# Nanobody substitutions against MoaD

The target is molybdopterin synthase subunit MoaD from an unclassified Nocardiopsis.

Target sequence: MRVTVHLTSVLRVDAEGATHVPLEVEDGTELRGVLDALAARHPGLDRRIRDEQGALRRYVNVFVDQDECRSVGGLEAPVHDGSDVRLLPSVAGG

Starting nanobody, numbered sequentially along the chain: QVQLQESGGGLVQAGGSLRLSCAASERLFSKMAMGWFRQGPGKEREFAAAISASGYYTYYADSVKGRFTISRDNDKNTVYLQMNSLKPDDTAVYYCAAVYAGRFIDYRRESDYKYWGQGTQVTVSS

Here is the predicted structure of the unmutated complex.
Amino acid sequence: MRVTVHLTSVLRVDAEGATHVPLEVEDGTELRGVLDALAARHPGLDRRIRDEQGALRRYVNVFVDQDECRSVGGLEAPVHDGSDVRLLPSVAGG
Amino acid sequence: QVQLQESGGGLVQAGGSLRLSCAASERLFSKMAMGWFRQGPGKEREFAAAISASGYYTYYADSVKGRFTISRDNDKNTVYLQMNSLKPDDTAVYYCAAVYAGRFIDYRRESDYKYWGQGTQVTVSS
């Protein structure tokens, strides 16, 4: 299934300037799997998003479409074909 | 301000169906999670169903699972509760509730909802 990750300007530095990253992932993939696929393509980006234990950094908001991920399962939130995943780091966290 | 108005309540025979609607006066409706709560005679208000802002995540109380279906139409700023196989125990005032999607919201928890409708009566006769 296709999932598109959208990056704010502060994150684009670690993604070779990309504004969005289209990913192909297995059906039934959760948000963690999407971020793992993103990390495989842009390893430096992942350090901005997750800590050493693989948890989302406190100041990073991740939206799966209109839903903030923590209210729908966090890294275990299911994603679906055509999902838009938005990474919104706090400037203070940054 | 978010204003919510329920409709579709009424009297129905046991085994029947009703569809409740809740219209929201909110430009950012697509960013809100929506819930239905109900209060039966002499009972505390209890969770019935909820739907996330995207509509992809739904939650049901065990007492209604398989019989009730929550859905939303973001173009009409409306959430629906399809109630099938109604029982006398489903008799209650049904309240529509809303909260902006955000961190640490539990859609089953009444106290996490910020905006409430006036309620619509559903009565299921034997």
């Amino acid at each position: 299934m296709r999932v598109t990750v959208h990056l704010t300007s502060v994150l684009r530095v670690d993604a070779e300037g990309a504004t969005h990253v289209p990913l192909e992932v297995e059906d039934g993939t959760e948000l963690r799997g999407v971020l793992d696929a993103l990390a495989a393509r842009h390893p430096g980006l992942d350090r901005r998003i997750r800590d050493e234990q693989g948890a989302l950094r406190r100041y990073v908001n991740v939206f799966v479409d209109q839903d903030e991920c923590r209210s729908v399962g966090g890294l275990e939130a299911p994603v679906h074909d055509g999902s838009d995943v938005r990474l919104l780091p706090s400037v203070a966290g940054g | 301000q978010v204003q919510l108005q329920e409709s579709g309540g009424g009297l129905v025979q046991a085994g029947g169906s009703l569809r409740l609607s809740c219209a929201a006066s909110e430009r950012l409706f697509s960013k809100m999670a929506m819930g239905w709560f109900r209060q039966g005679p002499g009972k505390e208000r209890e969770f019935a169903a909820a739907i996330s802002a995207s509509g992809y995540y739904t939650y049901y109380a065990d007492s209604v699972k398989g019989r009730f279906t929550i859905s939303r139409d973001n173009d009409k700023n409306t959430v629906y509760l399809q109630m099938n196989s109604l029982k006398p125990d489903d008799t209650a005032v049904y309240y529509c509730a809303a909260v902006y999607a955000g961190r640490f919201i539990d859609y089953r928890r009444e106290s996490d909802y910020k905006y409430w409708g006036q309620g619509t009566q559903v009565t299921v006769s034997s």

All structures and binding outcomes here are computed predictions, with no experiment behind them.

## CDR2 and the neighbouring loops

How should the nanobody variant Tyr57→Trp, Ala101→Val, Phe104→His rank in predicted binding against the starting design, our first reference? Far below it, with no reliable pose. In the reference, the binder's Tyr57 rests against target Asp67, Val72 and Pro78 and hydrogen-bonds to the Pro78 backbone. Tryptophan is larger and lacks the hydroxyl, a plausible cause, though the other substitutions may contribute.

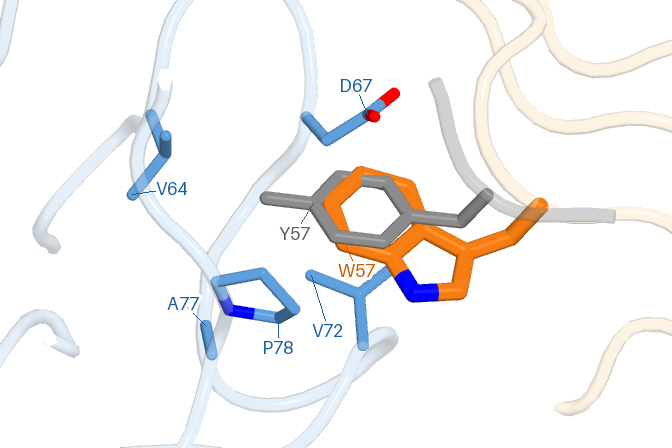
Tyr57→Trp beside target Asp67, Val72 and Pro78, with the old side chain gray, the new one orange and target residues blue. The close-ups each come from a single predicted structure, whose polar contacts are dashed; the discussion ignores those that don't recur across predictions.

Is Ala53→Tyr alone predicted to be favourable or unfavourable for binding? Strongly unfavourable. The binder's Ala53 lies against target Gln66, and its backbone hydrogen-bonds to target Asp67. The variant cannot be placed with confidence, probably because so close an approach leaves no room for a ring.

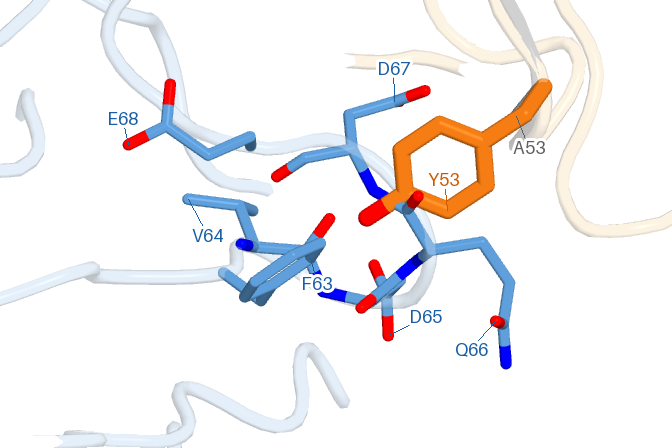
Ala53→Tyr, overlaid on the reference pose, near target Gln66 and Asp67.

Does combining Lys31→Leu, Tyr57→Ile, Gly102→Ala and Ile105→His weaken the predicted interaction? Yes, severely, leaving no dependable pose. Binder residues 31, 102 and 105 only graze the target in the reference. Suspicion therefore falls on position 57, where isoleucine offers neither ring nor hydroxyl, although this variant cannot isolate it.

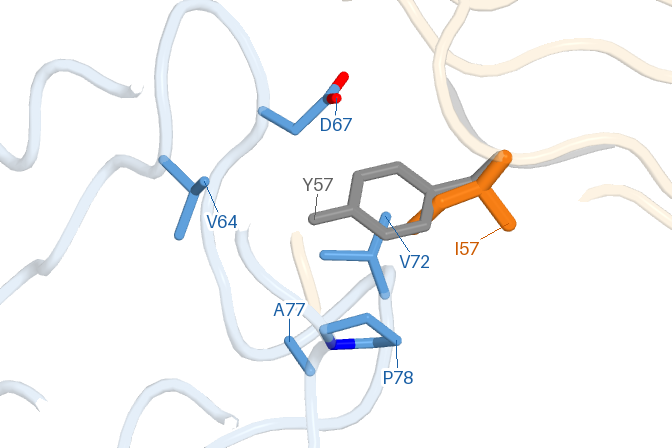
Tyr57→Ile, overlaid on the reference pose, near target Asp67, Val72 and Pro78.

Where does Tyr57→Leu by itself rank in predicted binding? Far below the reference, again without a settled pose. Leucine is hydrophobic, but its side chain cannot hydrogen-bond to the backbone of target Pro78. Together with the tryptophan and isoleucine variants, this suggests that the site wants tyrosine's particular shape and polar tip.

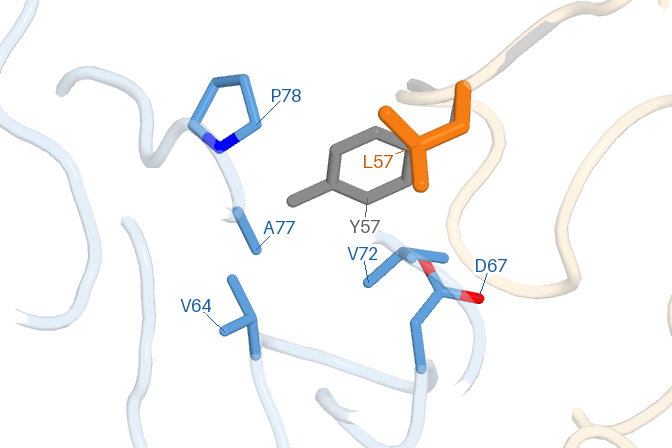
Tyr57→Leu, overlaid on the reference pose, near target Asp67, Val72 and Pro78.

## CDR3 and the surface around target Glu68 and Ser71

Is the combination Leu28→Asp, Lys31→Leu, Tyr107→Leu expected to help or hinder binding? It helps, and the variant becomes the reference. The binder's Tyr107 packed against target Ser71, whereas Leu107 just brushes Ser71 and Val72. Binder position 28 still makes no lasting contact, and 31 still skims target Gln66. These contacts do not explain the gain.

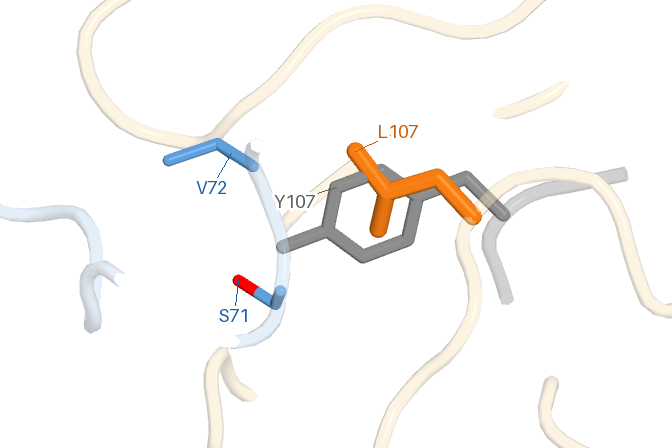
Tyr107→Leu beside target Ser71 and Val72.

Do Ser52→Asn and Arg103→Glu weaken the modelled interaction? Yes, greatly, and the pose becomes uncertain. The binder's Ser52 hydrogen-bonds to target Asp67. Its Arg103 hydrogen-bonds to target Asn61 and the Arg58 backbone, while lying against Glu68 and Arg70. Glutamate lacks arginine's hydrogen-bond donors and could repel Glu68, and asparagine may be too long at 52. Either could be responsible.

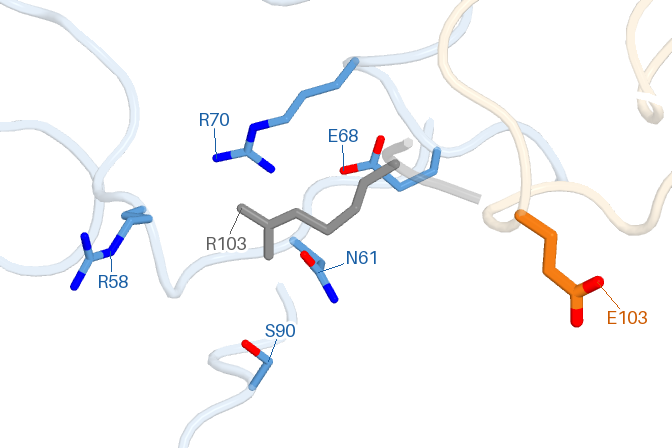
Arg103→Glu, overlaid on the reference pose, near target Arg58, Asn61, Glu68 and Arg70.

How should Tyr56→Ser, Gly102→Thr, Arg103→Asp rank in predicted binding? Far below the reference, with no trustworthy pose. The binder gives up the ring that meets target His80, adds bulk near target Glu68 and Ser71, and again loses the arginine that reaches target Asn61. Leaving that polar site without a partner may be costly, but the effects cannot be separated.

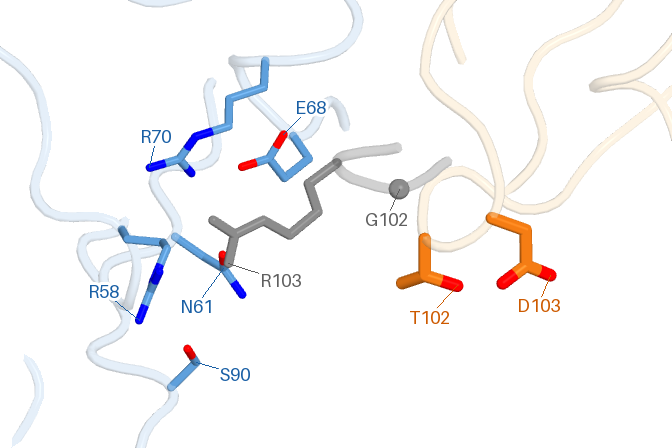
Arg103→Asp and Gly102→Thr, overlaid on the reference pose, near target Arg58, Asn61, Glu68 and Arg70.

Is Phe104→Arg favourable or unfavourable for predicted binding? Neither; it looks neutral, so the reference stays. Phe104 had no persistent contact, while Arg104 lies against target Arg70. The binder also gains backbone hydrogen bonds from residues 103 and 105 to target Ser71, and Leu107 settles against that serine. However, its Arg103 lets go of target Arg58, Asn61 and Glu68, so gains and losses seem to cancel.

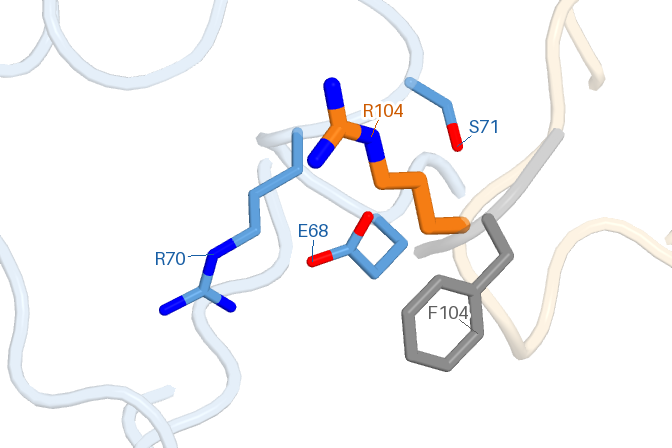
Phe104→Arg beside target Glu68, Arg70 and Ser71.

Does the set Tyr100→Asp, Arg103→Glu, Phe104→Arg, Lys114→Asp weaken the predicted interaction? No, the interaction tightens, and this variant is the new reference. The binder's Arg104 takes over the hydrogen bonds to target Asn61 and the Arg58 backbone, and forms a salt bridge with Glu68, despite the nearby positive charge of target Arg70.

Binder residues 103 and 105 hydrogen-bond through their backbones to target Ser71, and Ala101 makes a backbone-to-backbone bond with target Glu68, though Ala53 no longer packs against target Gln66. Neither new aspartate makes steady contact. Glu103 is probably tolerated now because a neighbouring arginine fills the polar site, but no single substitution can claim the gain.

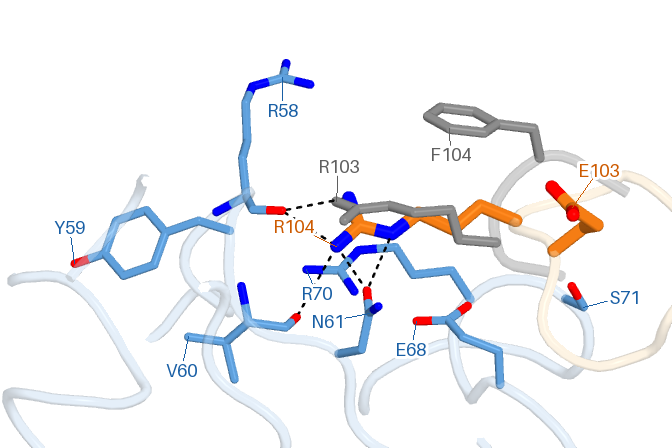
Arg103→Glu and Phe104→Arg near target Arg58, Asn61, Glu68, Arg70 and Ser71.

## CDR1 and the contact loops beside it

Where does Met32→Tyr rank in predicted binding? Above the reference, which it replaces. Neither residue at this binder position touches the target consistently, so contacts offer no explanation. Tyrosine might support the shape of the loops, but that is conjecture.

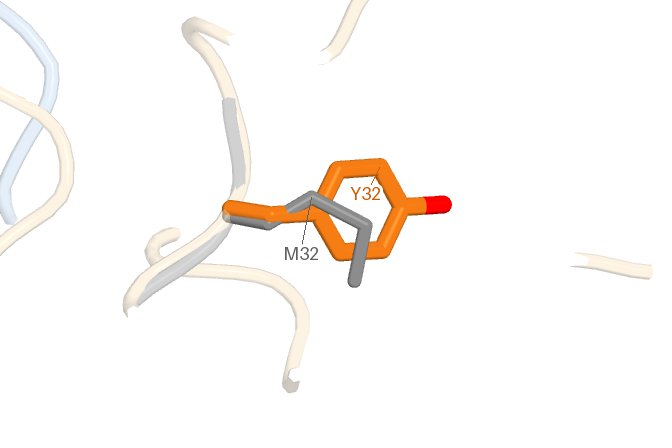
Met32→Tyr, with no target residue close enough to draw.

Is Ala101→Arg with Gly102→Tyr and Arg104→Gln expected to be favourable or unfavourable for binding? Highly unfavourable, and no convincing pose emerges. Glutamine cannot keep the binder's salt bridge to target Glu68. Large side chains at 101 and 102 may also crowd the stretch where the binder's backbone pairs with that residue.

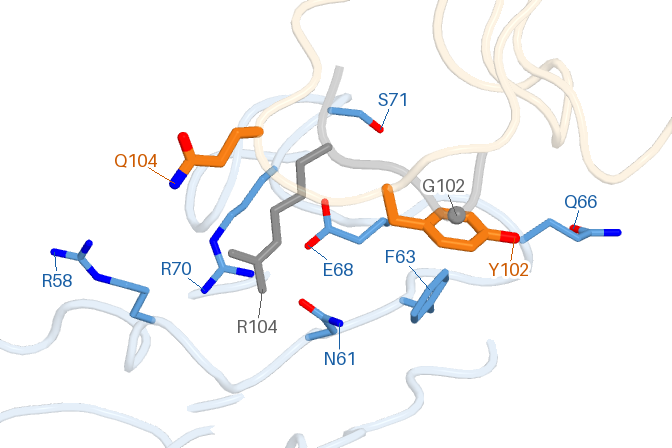
Arg104→Gln and Gly102→Tyr near target Asn61, Phe63, Glu68 and Arg70.

Does Ser52→Tyr weaken the modelled interaction? Yes, sharply, with no clear pose remaining. The binder's Ser52 hydrogen-bonds to target Asp67 from close range. Tyrosine also has a hydroxyl, but holds it much farther out. With the earlier asparagine variant, this suggests that a short side chain matters here.

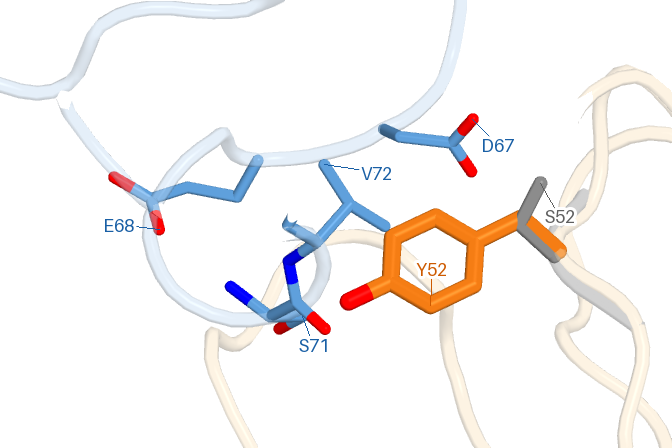
Ser52→Tyr, overlaid on the reference pose, near target Asp67, Glu68, Ser71 and Val72.

How should Tyr32→Met, Tyr56→Arg, Arg104→Phe rank in predicted binding? Far below the reference, without a reliable pose. The variant undoes the helpful substitution at 32 and replaces the ring against target His80. Phe104 was acceptable while Arg103 served target Asn61 and Glu68, but with Glu103 present, neither binder position supplies an arginine. That likely contributes.

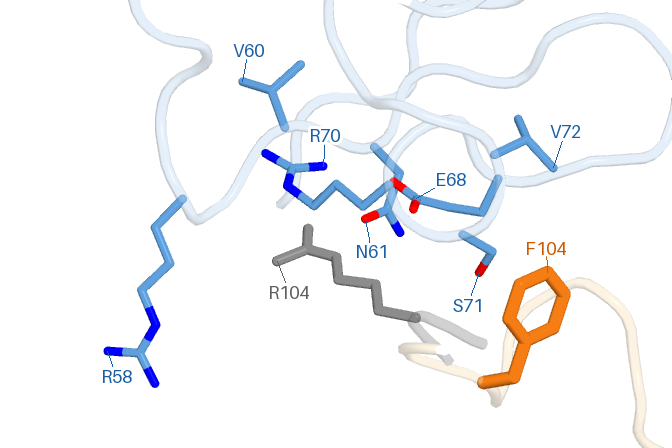
Arg104→Phe, overlaid on the reference pose, near target Arg58, Asn61, Glu68 and Arg70.

Are Leu31→Gly and Arg104→Gln together predicted to help or hinder binding? They hinder it badly. The binder's Gln104 still lies against target Arg70, but the Glu68 salt bridge and the hydrogen bonds to Arg58 and Asn61 disappear, as does the backbone bond from binder Ala101. Gly31 gives up only a glancing contact with target Gln66, making arginine's removal the likelier cause.

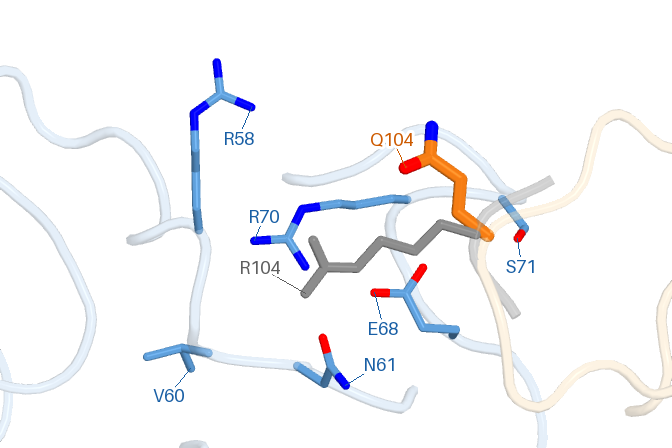
Arg104→Gln near target Arg58, Asn61, Glu68 and Arg70.

Do Ser30→His and Glu103→Arg weaken the predicted interaction? No, it strengthens, and the variant becomes the reference. The binder's His30 skims target Gln66 as serine did, and Arg103 keeps the same backbone bond to target Ser71. Binder Tyr57 even stops packing against target Asp67, so the contacts leave the gain unexplained. With Arg104 in place, position 103 appears to accept either charge.

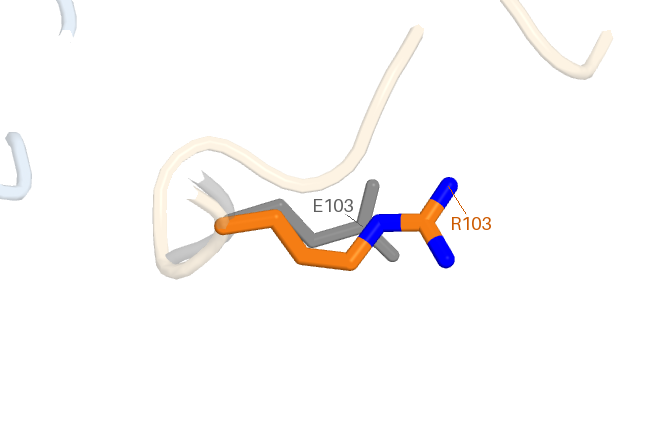
Glu103→Arg, with no target residue close enough to draw.

## CDR2 and CDR3 across the target face

Where does Ser52→Tyr, Ala53→Asp, Tyr57→Ser, Tyr59→Glu rank in predicted binding? Far below the reference, with no credible pose. Tyr52 was already damaging alone. In addition, the binder's Asp53 brings negative charge toward target Asp67, and Ser57 is probably too short to cover target Val72 and Pro78. Binder Tyr59 had only brushed target Ser71 and Val72.

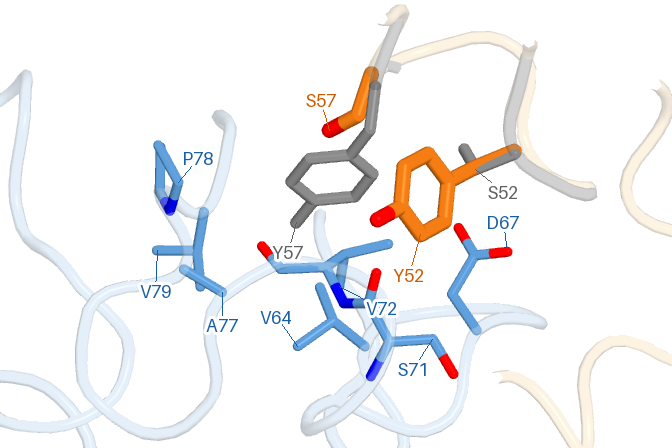
Tyr57→Ser and Ser52→Tyr, overlaid on the reference pose, near target Asp67, Ser71, Val72 and Pro78.

Is the combination Tyr56→Arg, Arg104→Asp, Ile105→Val, Leu107→Phe expected to be favourable or unfavourable for binding? Very unfavourable, despite some new contacts. The binder's Arg56 stays against target His80 and gains a salt bridge to Asp65. Phe107 packs against target Ser71 and Val72, Tyr57 again meets target Asp67, and Val105 keeps the backbone bond to Ser71.

However, the binder's Asp104 loses the hydrogen bonds to target Asn61 and the backbones of Arg58 and Val60, and puts a like charge beside Glu68 in place of a salt bridge. That loss probably outweighs the additions.

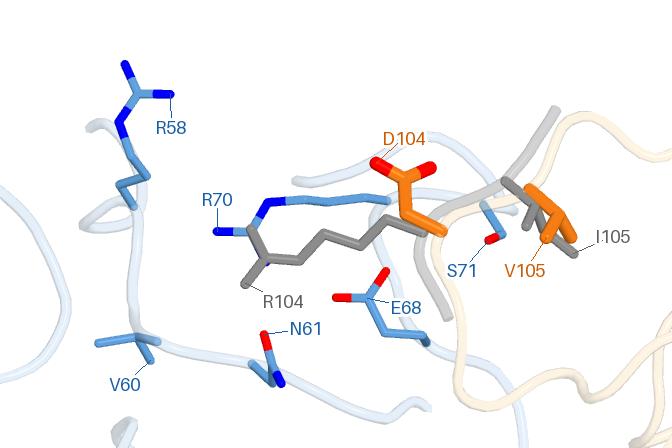
Arg104→Asp and Ile105→Val near target Arg58, Val60, Asn61, Glu68, Arg70 and Ser71.

## What MoaD wants from a binder

The best design is the reference reached with Ser30→His and Glu103→Arg. It has a confidently modelled interface and is predicted to bind far better than the start. It carries Leu28→Asp, Ser30→His, Lys31→Leu, Met32→Tyr, Tyr100→Asp, Phe104→Arg, Tyr107→Leu and Lys114→Asp, with position 103 back to arginine.

Its sequence: QVQLQESGGGLVQAGGSLRLSCAASERDFHLYAMGWFRQGPGKEREFAAAISASGYYTYYADSVKGRFTISRDNDKNTVYLQMNSLKPDDTAVYYCAAVDAGRRIDLRRESDYDYWGQGTQVTVSS

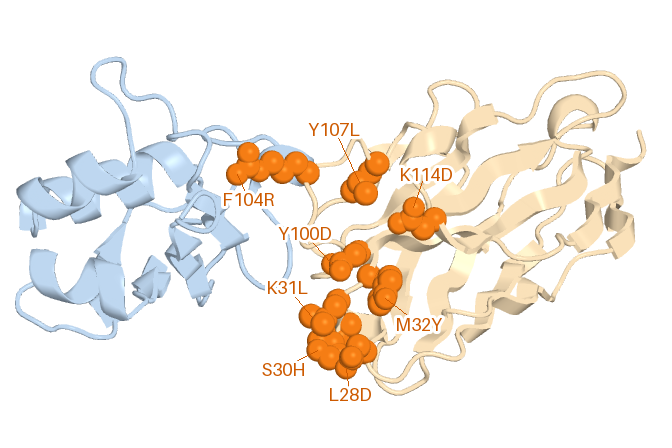
The whole final complex, with the target pale blue, the binder pale orange and side chains that differ from the start as orange spheres.

In CDR2, the predictions favor small residues around target Asp67, which is hydrogen-bonded by the binder's Ser52, Ala53 backbone and Ser54. They favor Tyr57 against target Val72 and Pro78, bonded to the Pro78 backbone. Binder Tyr56 covers target His80, although it is never tested alone.

In CDR3, they favor an arginine, finally at 104, that pairs with target Glu68 and hydrogen-bonds to Asn61 and the Arg58 and Val60 backbones. Around it, the binder's backbone meets target Glu68 at Ala101 and target Ser71 at 103 and 105. Tyr32 in CDR1 also helps in the models, without steady contact.

The predictions argue against enlarging binder residues 52 or 53, replacing Tyr57, or leaving the target's Asn61 and Glu68 site without an arginine. Bulk at binder positions 101 and 102 also looks risky, though it appears only alongside other substitutions.